# Interface changes in a nanobody designed against a YjbQ family protein

The target is a YjbQ family protein from Bacillaceae.

Target sequence: MVEITIQSKGFNHSYDITEQVTDALSQLEPSSGLAKVCVTGSTVGLTVMRYEPGTIHDLLQCLESIASKNKQYEHFNTTGDPNGFSHVWSSMIGTSVMVPYKNHKLACSDSHRVVLFDFDLREAERKIYVDR

Starting nanobody, numbered sequentially rather than by an antibody scheme: EVQLVESGGGVVQPGGSLRLSCAASGFTISDYLTYWYRQAAGIERELIASIVGGGYSGYVDSVKGRFTISRDNSENTMYLQMNSLRAEDTGLYYCAKPKDEDEDEVEPKDGNAYWGQGTLVTVSS

Structure prediction before any mutation:
Amino acid sequence: MVEITIQSKGFNHSYDITEQVTDALSQLEPSSGLAKVCVTGSTVGLTVMRYEPGTIHDLLQCLESIASKNKQYEHFNTTGDPNGFSHVWSSMIGTSVMVPYKNHKLACSDSHRVVLFDFDLREAERKIYVDR
Amino acid sequence: EVQLVESGGGVVQPGGSLRLSCAASGFTISDYLTYWYRQAAGIERELIASIVGGGYSGYVDSVKGRFTISRDNSENTMYLQMNSLRAEDTGLYYCAKPKDEDEDEVEPKDGNAYWGQGTLVTVSS
């Protein structure tokens, strides 16, 4: 299991971690298969997507339309943290993906990126794990 | 050592305004989730507002639109601007900081948060 660390600036930053995942795959045997990529945390999202400004905008607008940042969340009443939407967005996206690889490299288009989103309202260190 | 000192309480007529201050020492206020709570006589403390990170804030429904939480990072001080005050806003107002810094928040209680001494707000008709 290979660990990747990202110093996140919080909301609403995202990070293309494809190269870090590719480097992790170079350390795994066998040289081809399906790798598991997971982030720890309950306010982050991990997905494979077309990573360009238009697609990013459309994804975030969809999340906003379903679970607005400005809604009153019960999470605030139980914890005092105004990040209820961050947890909901994280649950909608998910915190893990499986990625195919061949010869220690991602077996997908150069336009398909492994992307970490941070939905939380504070900076954090985010840890991602790659394993087969 | 962590200290929180509230000030700015007083007696005000219904519809009036007050601004409360919470001077923090022993930590950098902008790095943490911090809260305002209030306690009316005979009732448990209730959360009313919080502020975190880059200045994101939350409010309970009963004060939303009337109260504004803010902070001055250069003075390491959190504020509560209270407008359109009502008799039910009367109480002892506390600021609080959680002891735990991890991603998962824990509801502040006497044992897992730092509390100030409180400042009294009286809304008298």

All structures and effects on binding described here are computed predictions, not measurements.

## CDR3 and CDR2 at the target's loops

Glu105Gly, in CDR3, is predicted to make the nanobody a tighter binder than the starting design. The original glutamate forms a salt bridge with target Arg122 and a hydrogen bond with target Asn83, but it also lies close to the target's acidic Asp81 and Asp120. Glycine gives up both bonds and only brushes target Thr79 and Asp81. Relief from charge repulsion may outweigh those losses, and a more flexible backbone may help the loop settle. This design becomes the template, the best design so far, on which further changes are made.

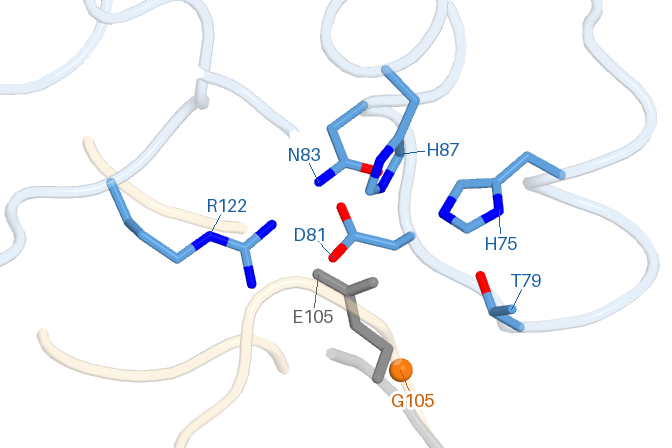
Glu105Gly, with the old side chain in gray, the new residue in orange and target residues, including Asp81, Asn83 and Arg122, in blue. Throughout, dashed lines are the polar contacts of just the one model drawn; the text follows the consensus of the predictions, so the two can differ.

After Ser50Thr, in CDR2, the modelled interface is less stable than the template's. Serine and threonine both hydrogen-bond to the backbone of target Gly80, and threonine, with its extra methyl group, also rests against target Phe76, Gly80 and Pro82. These contacts do not explain the decline, but they show that touching more of the target need not help. The template keeps Ser50.

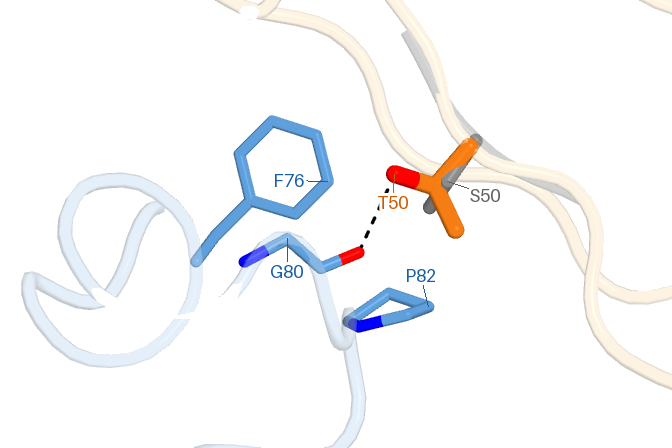
Ser50Thr beside target Phe76, Gly80 and Pro82.

Asp104Val, in CDR3, is expected to impair binding severely. In the template, the aspartate makes a hydrogen bond with target His87. With valine, the prediction cannot place the nanobody reliably, so there are no new contacts to interpret. A branched hydrocarbon side chain has neither charge nor hydrogen-bonding atoms, and the result suggests that this site depends on the aspartate's polar chemistry. The change is discarded.

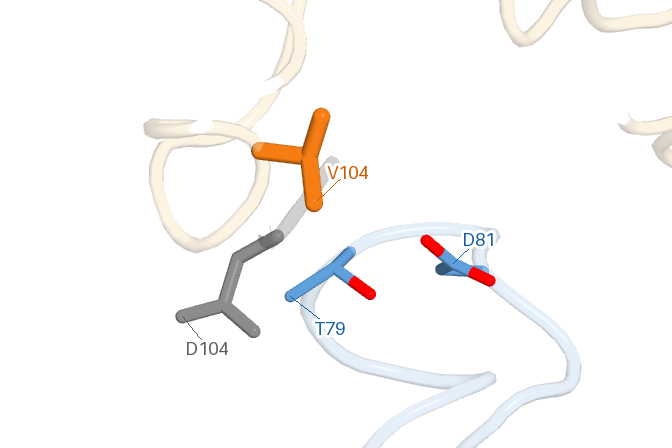
Asp104Val, with the old binder laid onto the new pose, near target Thr79 and Asp81.

The computed effect of Tyr56Gln, in CDR2, is to weaken the interaction with the target. Both side chains lie against target Leu121, but a flexible polar amide probably covers a leucine less well than a broad aromatic ring does. A new hydrogen bond from the backbone of binder Glu103 to target Arg122 does not make up the difference, and Tyr56 stays.

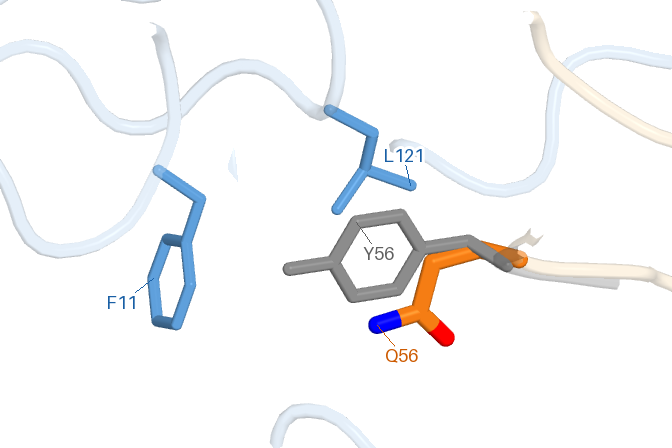
Tyr56Gln with target Phe11 and Leu121.

Ser50Thr/Ala113Leu, which pairs the earlier CDR2 change with one at the end of CDR3, is predicted to give a tighter binder than the template. Thr50 again keeps the bond to the backbone of target Gly80 and adds contact with target Phe76, Gly80 and Pro82. Neither alanine nor leucine at binder position 113 touches the target consistently. Elsewhere in CDR3, however, Glu101 gains a salt bridge with target Arg122, and Glu103 settles against target Arg126 and bonds to it through its own backbone.

Because Ser50Thr alone is unfavorable on the same template, the improvement points to Leu113, at least in the presence of Thr50. The larger side chain may act indirectly, by shaping the base of the loop. Both changes enter the template.

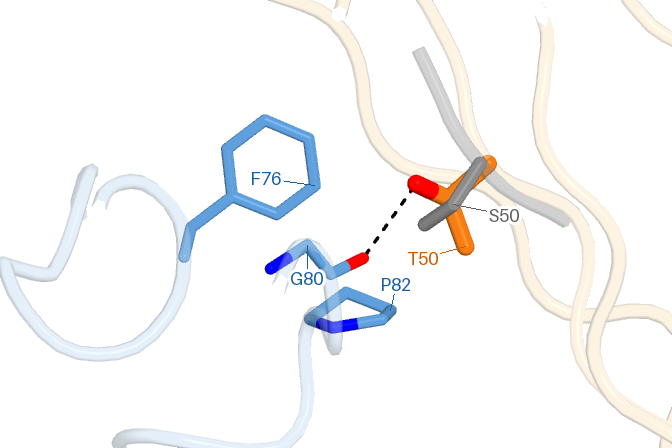
Ser50Thr, from the Ser50Thr/Ala113Leu design, with target Phe76, Gly80 and Pro82.

## The CDR1 and CDR2 surface

After Gly54Asp/Gly58Phe, both in CDR2, the modelled interface is far less stable. In the template, Gly54 grazes target Leu121 and Arg122, while Gly58 lies lightly against target Phe76 and Pro82. With both replaced, no dependable arrangement of the complex emerges. The glycines may permit a close approach that side chains obstruct, although this design cannot apportion the loss between them. Neither change is kept.

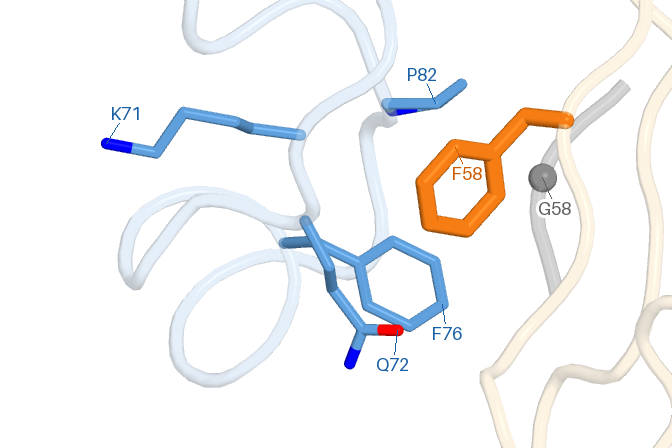
Gly58Phe, from the Gly54Asp/Gly58Phe design, with target Lys71, Gln72, Phe76 and Pro82.

Tyr56Ile is predicted to impair binding greatly. In the current template the tyrosine spans target Phe11 and Leu121, whereas isoleucine reaches only Leu121. Since polar glutamine and nonpolar isoleucine both fall short here, hydrophobicity alone seems insufficient, and the reach and flat face of the ring probably matter. The template retains its tyrosine.

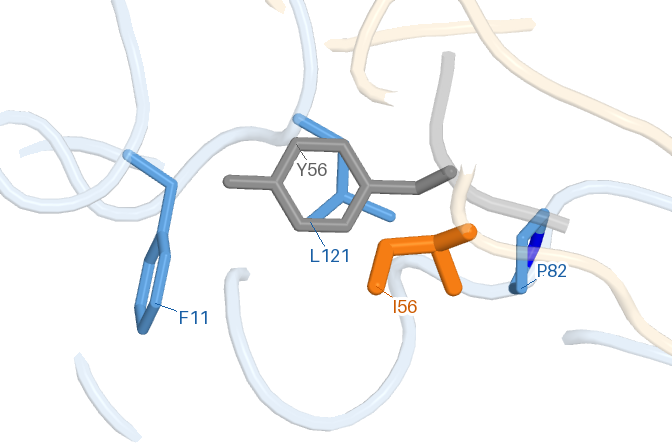
Tyr56Ile among target Phe11, Pro82 and Leu121.

Tyr35Ser, in CDR1, leaves the computed strength of the interaction about the same. The tyrosine hydrogen-bonds to the backbone of target Thr79 and leans on target Gly80, while serine keeps only a faint contact with Gly80. Binder Lys64 also loses its bond to target Gln72, and binder Val60 comes to rest on target Phe76. The new contact may offset the losses, or the lost bonds may contribute little. With no clear gain, the template is unchanged.

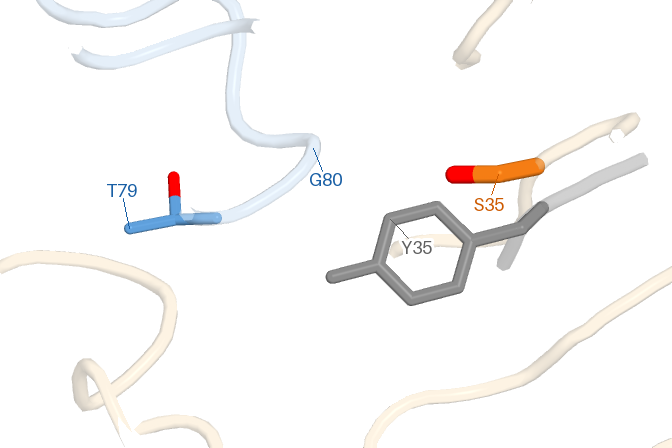
Tyr35Ser next to target Thr79 and Gly80.

Val52Tyr, in CDR2, is expected to make the nanobody a much looser binder. The valine sits against target Pro82 and Leu121, a nonpolar pair well suited to a compact hydrocarbon side chain. With tyrosine, the prediction finds no trustworthy binding position, plausibly because the ring is too large for that space. Val52 remains.

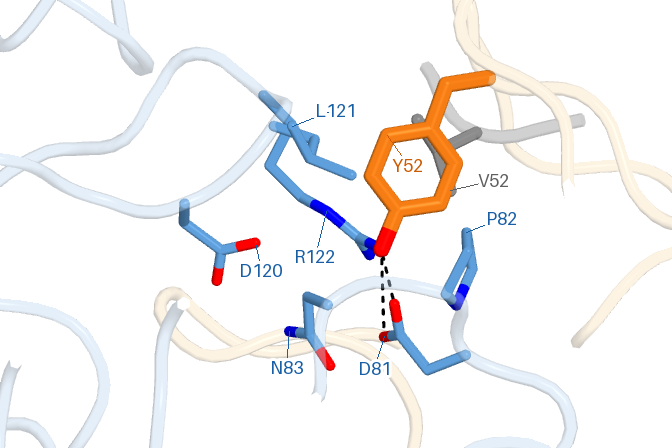
Val52Tyr with target Asp81 to Asn83 and Asp120 to Arg122.

The predicted interface after Tyr59Arg, at the end of CDR2, is far less stable. Tyr59 bonds to target Gln72 through its backbone. Arginine lacks this bond and only skims target Gln72 and Phe76, and the bond from binder Lys64 to Gln72 disappears as well. Arginine has the same backbone atoms, so the tyrosine side chain probably serves to hold this segment in position. The Lys64 bond alone is an unlikely explanation, since Tyr35Ser loses it without evident cost. The change is not adopted.

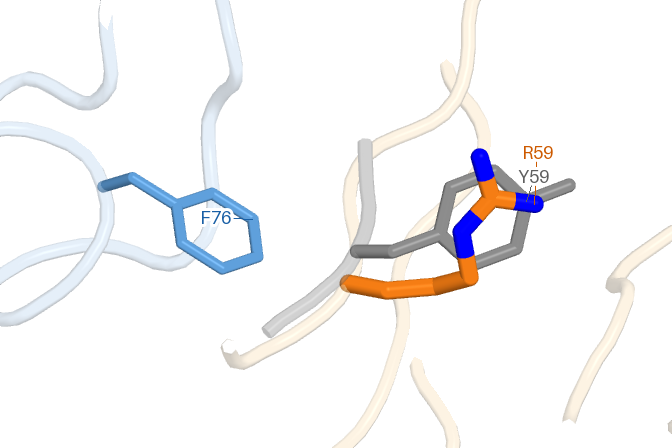
Tyr59Arg near target Phe76.

Leu33Tyr, in CDR1, sharply impairs modelled binding. Leucine rests against target Asp81. Tyrosine keeps that contact, adds a hydrogen bond to Asp81 and reaches target Arg122, which also gains a bond from the backbone of binder Asp102. However, binder Tyr35 loses its hold on target Thr79 and Gly80, and binder Thr50 no longer lies snugly against Gly80. The larger ring appears to win its own contacts by displacing its neighbors from the target. The template keeps Leu33.

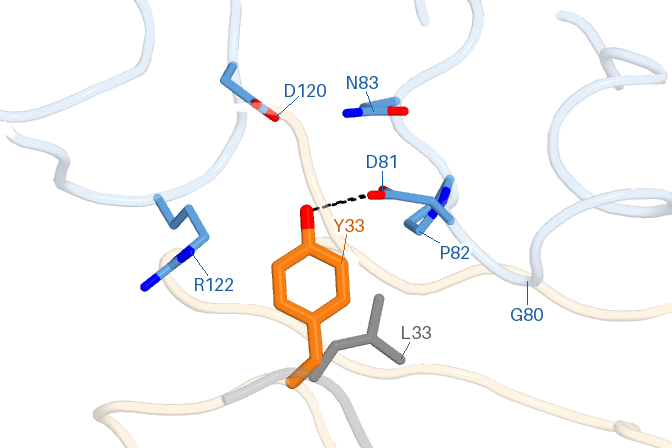
Leu33Tyr with target residues including Gly80, Asp81 and Arg122.

## The middle of CDR3

Asp104Glu/Val106Gln is computed to weaken the interaction greatly. In the current template, Asp104 nestles against target Gly41, Ser42 and Thr43, bonding to the backbone of the latter two and to the Thr43 side chain. Although close to the like charge of target Asp120, it forms a salt bridge with target Arg126, and its backbone bonds to target Asn83 and His87. Binder Val106 lies against target Thr79 and Asp81, with a bond from its backbone to Asp81.

In the new design, Glu104 merely brushes target Glu125, and Gln106 moves to the target stretch from Arg122 to Ala124. Binder Val60 gains contact with target Phe76, but binder Tyr35, Glu101 and Glu103 lose their bonds to target Thr79, Arg122 and Arg126, respectively. Glutamate may be too long for the aspartate's site despite its identical charge, although either change could drive the rearrangement. Both are discarded.

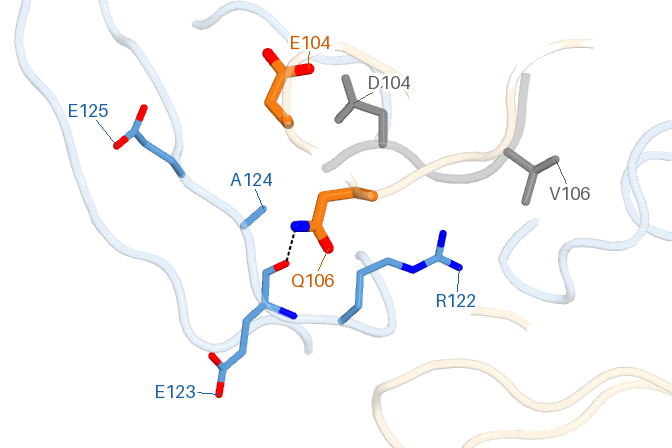
Asp104Glu/Val106Gln, with the old binder laid onto the new pose, beside target Arg122, Glu123, Ala124 and Glu125.

Val106Thr is predicted to give a far looser binder than the template. Threonine resembles valine in shape but replaces a methyl group with a hydroxyl. It leaves target Thr79 and Asp81 for target Arg122, and the nanobody shifts on the target. Binder Glu101 loses its salt bridge to Arg122, and binder Glu103 loses its contacts with target Arg126. Both polar replacements at position 106 move toward Arg122, which suggests that the nonpolar valine helps keep the loop in register. Val106 stays.

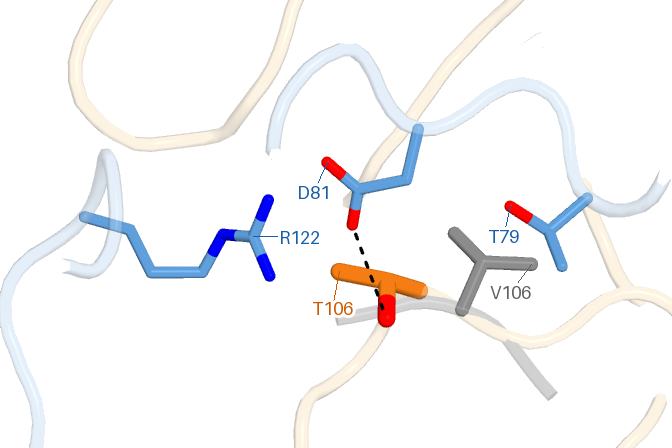
Val106Thr with target Thr79, Asp81 and Arg122.

## Along the target's His75 to Thr79 helix

After Gly58Ile, in CDR2, the modelled interface is much less stable. Glycine makes only glancing contact with target Phe76 and Pro82, yet with isoleucine the placement of the nanobody becomes uncertain. A bulky residue here is therefore disruptive even with binder Gly54 intact, probably because there is little room beside these two target rings. The template retains Gly58.

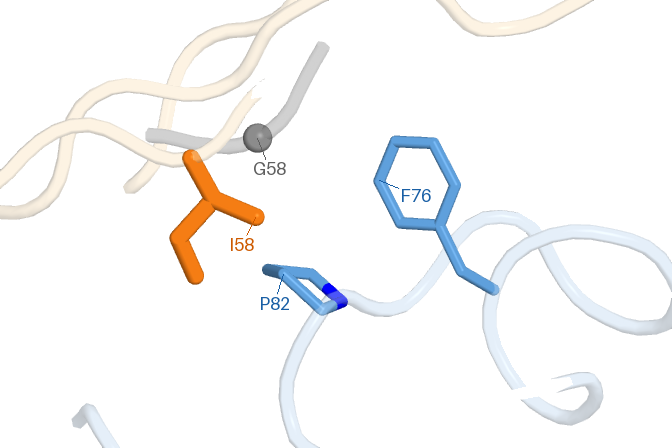
Gly58Ile beside target Phe76 and Pro82.

Pro108Leu, in CDR3, is expected to improve binding. Proline sits against target Thr79, whereas leucine only grazes target Thr78 and Thr79. The added contact comes from its neighbor, binder Lys109, which now lies along target Asn77 and Thr78. Removing proline's backbone constraint may let this part of the loop fit the helix more closely, so the benefit need not be specific to leucine. The change is carried forward.

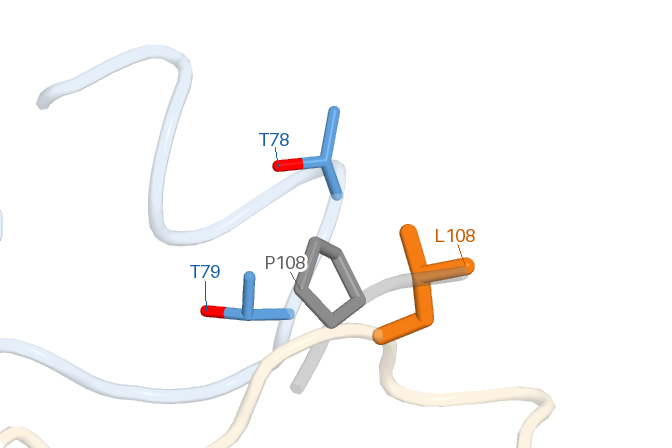
Pro108Leu next to target Thr78 and Thr79.

## The interface as a whole

The best design overall carries Ser50Thr/Glu105Gly/Pro108Leu/Ala113Leu. It is predicted to bind far better than the starting nanobody, and its interface is modelled with confidence.

Final sequence: EVQLVESGGGVVQPGGSLRLSCAASGFTISDYLTYWYRQAAGIERELIATIVGGGYSGYVDSVKGRFTISRDNSENTMYLQMNSLRAEDTGLYYCAKPKDEDEDGVELKDGNLYWGQGTLVTVSS

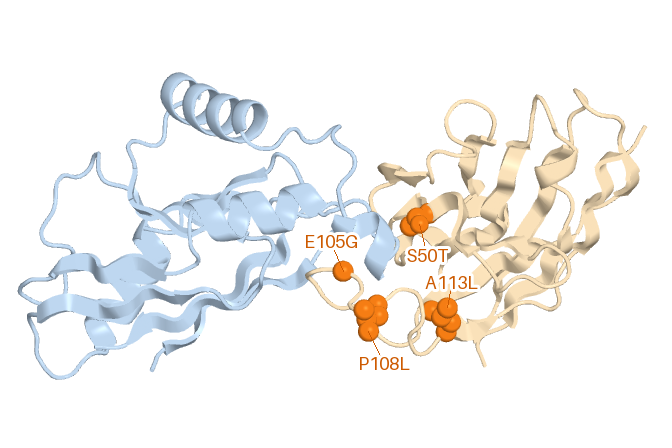
The whole final complex, with the target in pale blue, the binder in pale orange and the side chains that differ from the start as orange spheres.

The predictions favor a CDR3 anchored by a short carboxylate at position 104, bonded to target Ser42, Thr43 and Arg126, and supported by a nonpolar valine at 106. Around this anchor, binder Glu101 pairs with target Arg122, binder Glu103 meets target Arg126, and binder Lys109 follows target Asn77 to Thr79. Acidic residues do not suit every position: at 105, near the target's own aspartates, glycine is preferred to glutamate. Leucines at 108 and 113 seem to help through the shape of the loop rather than by direct contact.

On the CDR1 and CDR2 surface, the predictions favor aliphatic side chains of modest size at Leu33 and Val52, an aromatic ring at 56 against target Leu121, and tyrosine at 59, whose backbone meets target Gln72. Glycine is preferred at binder position 58 and is a cautious choice at 54, where the final backbone bonds to that of target Leu121. Binder position 35 tolerates serine, and Thr50 is supported only alongside Leu113. The changes to avoid are added bulk at 33, 52 or 58, loss of the rings at 56 or 59, replacement of Asp104, and a polar side chain at 106.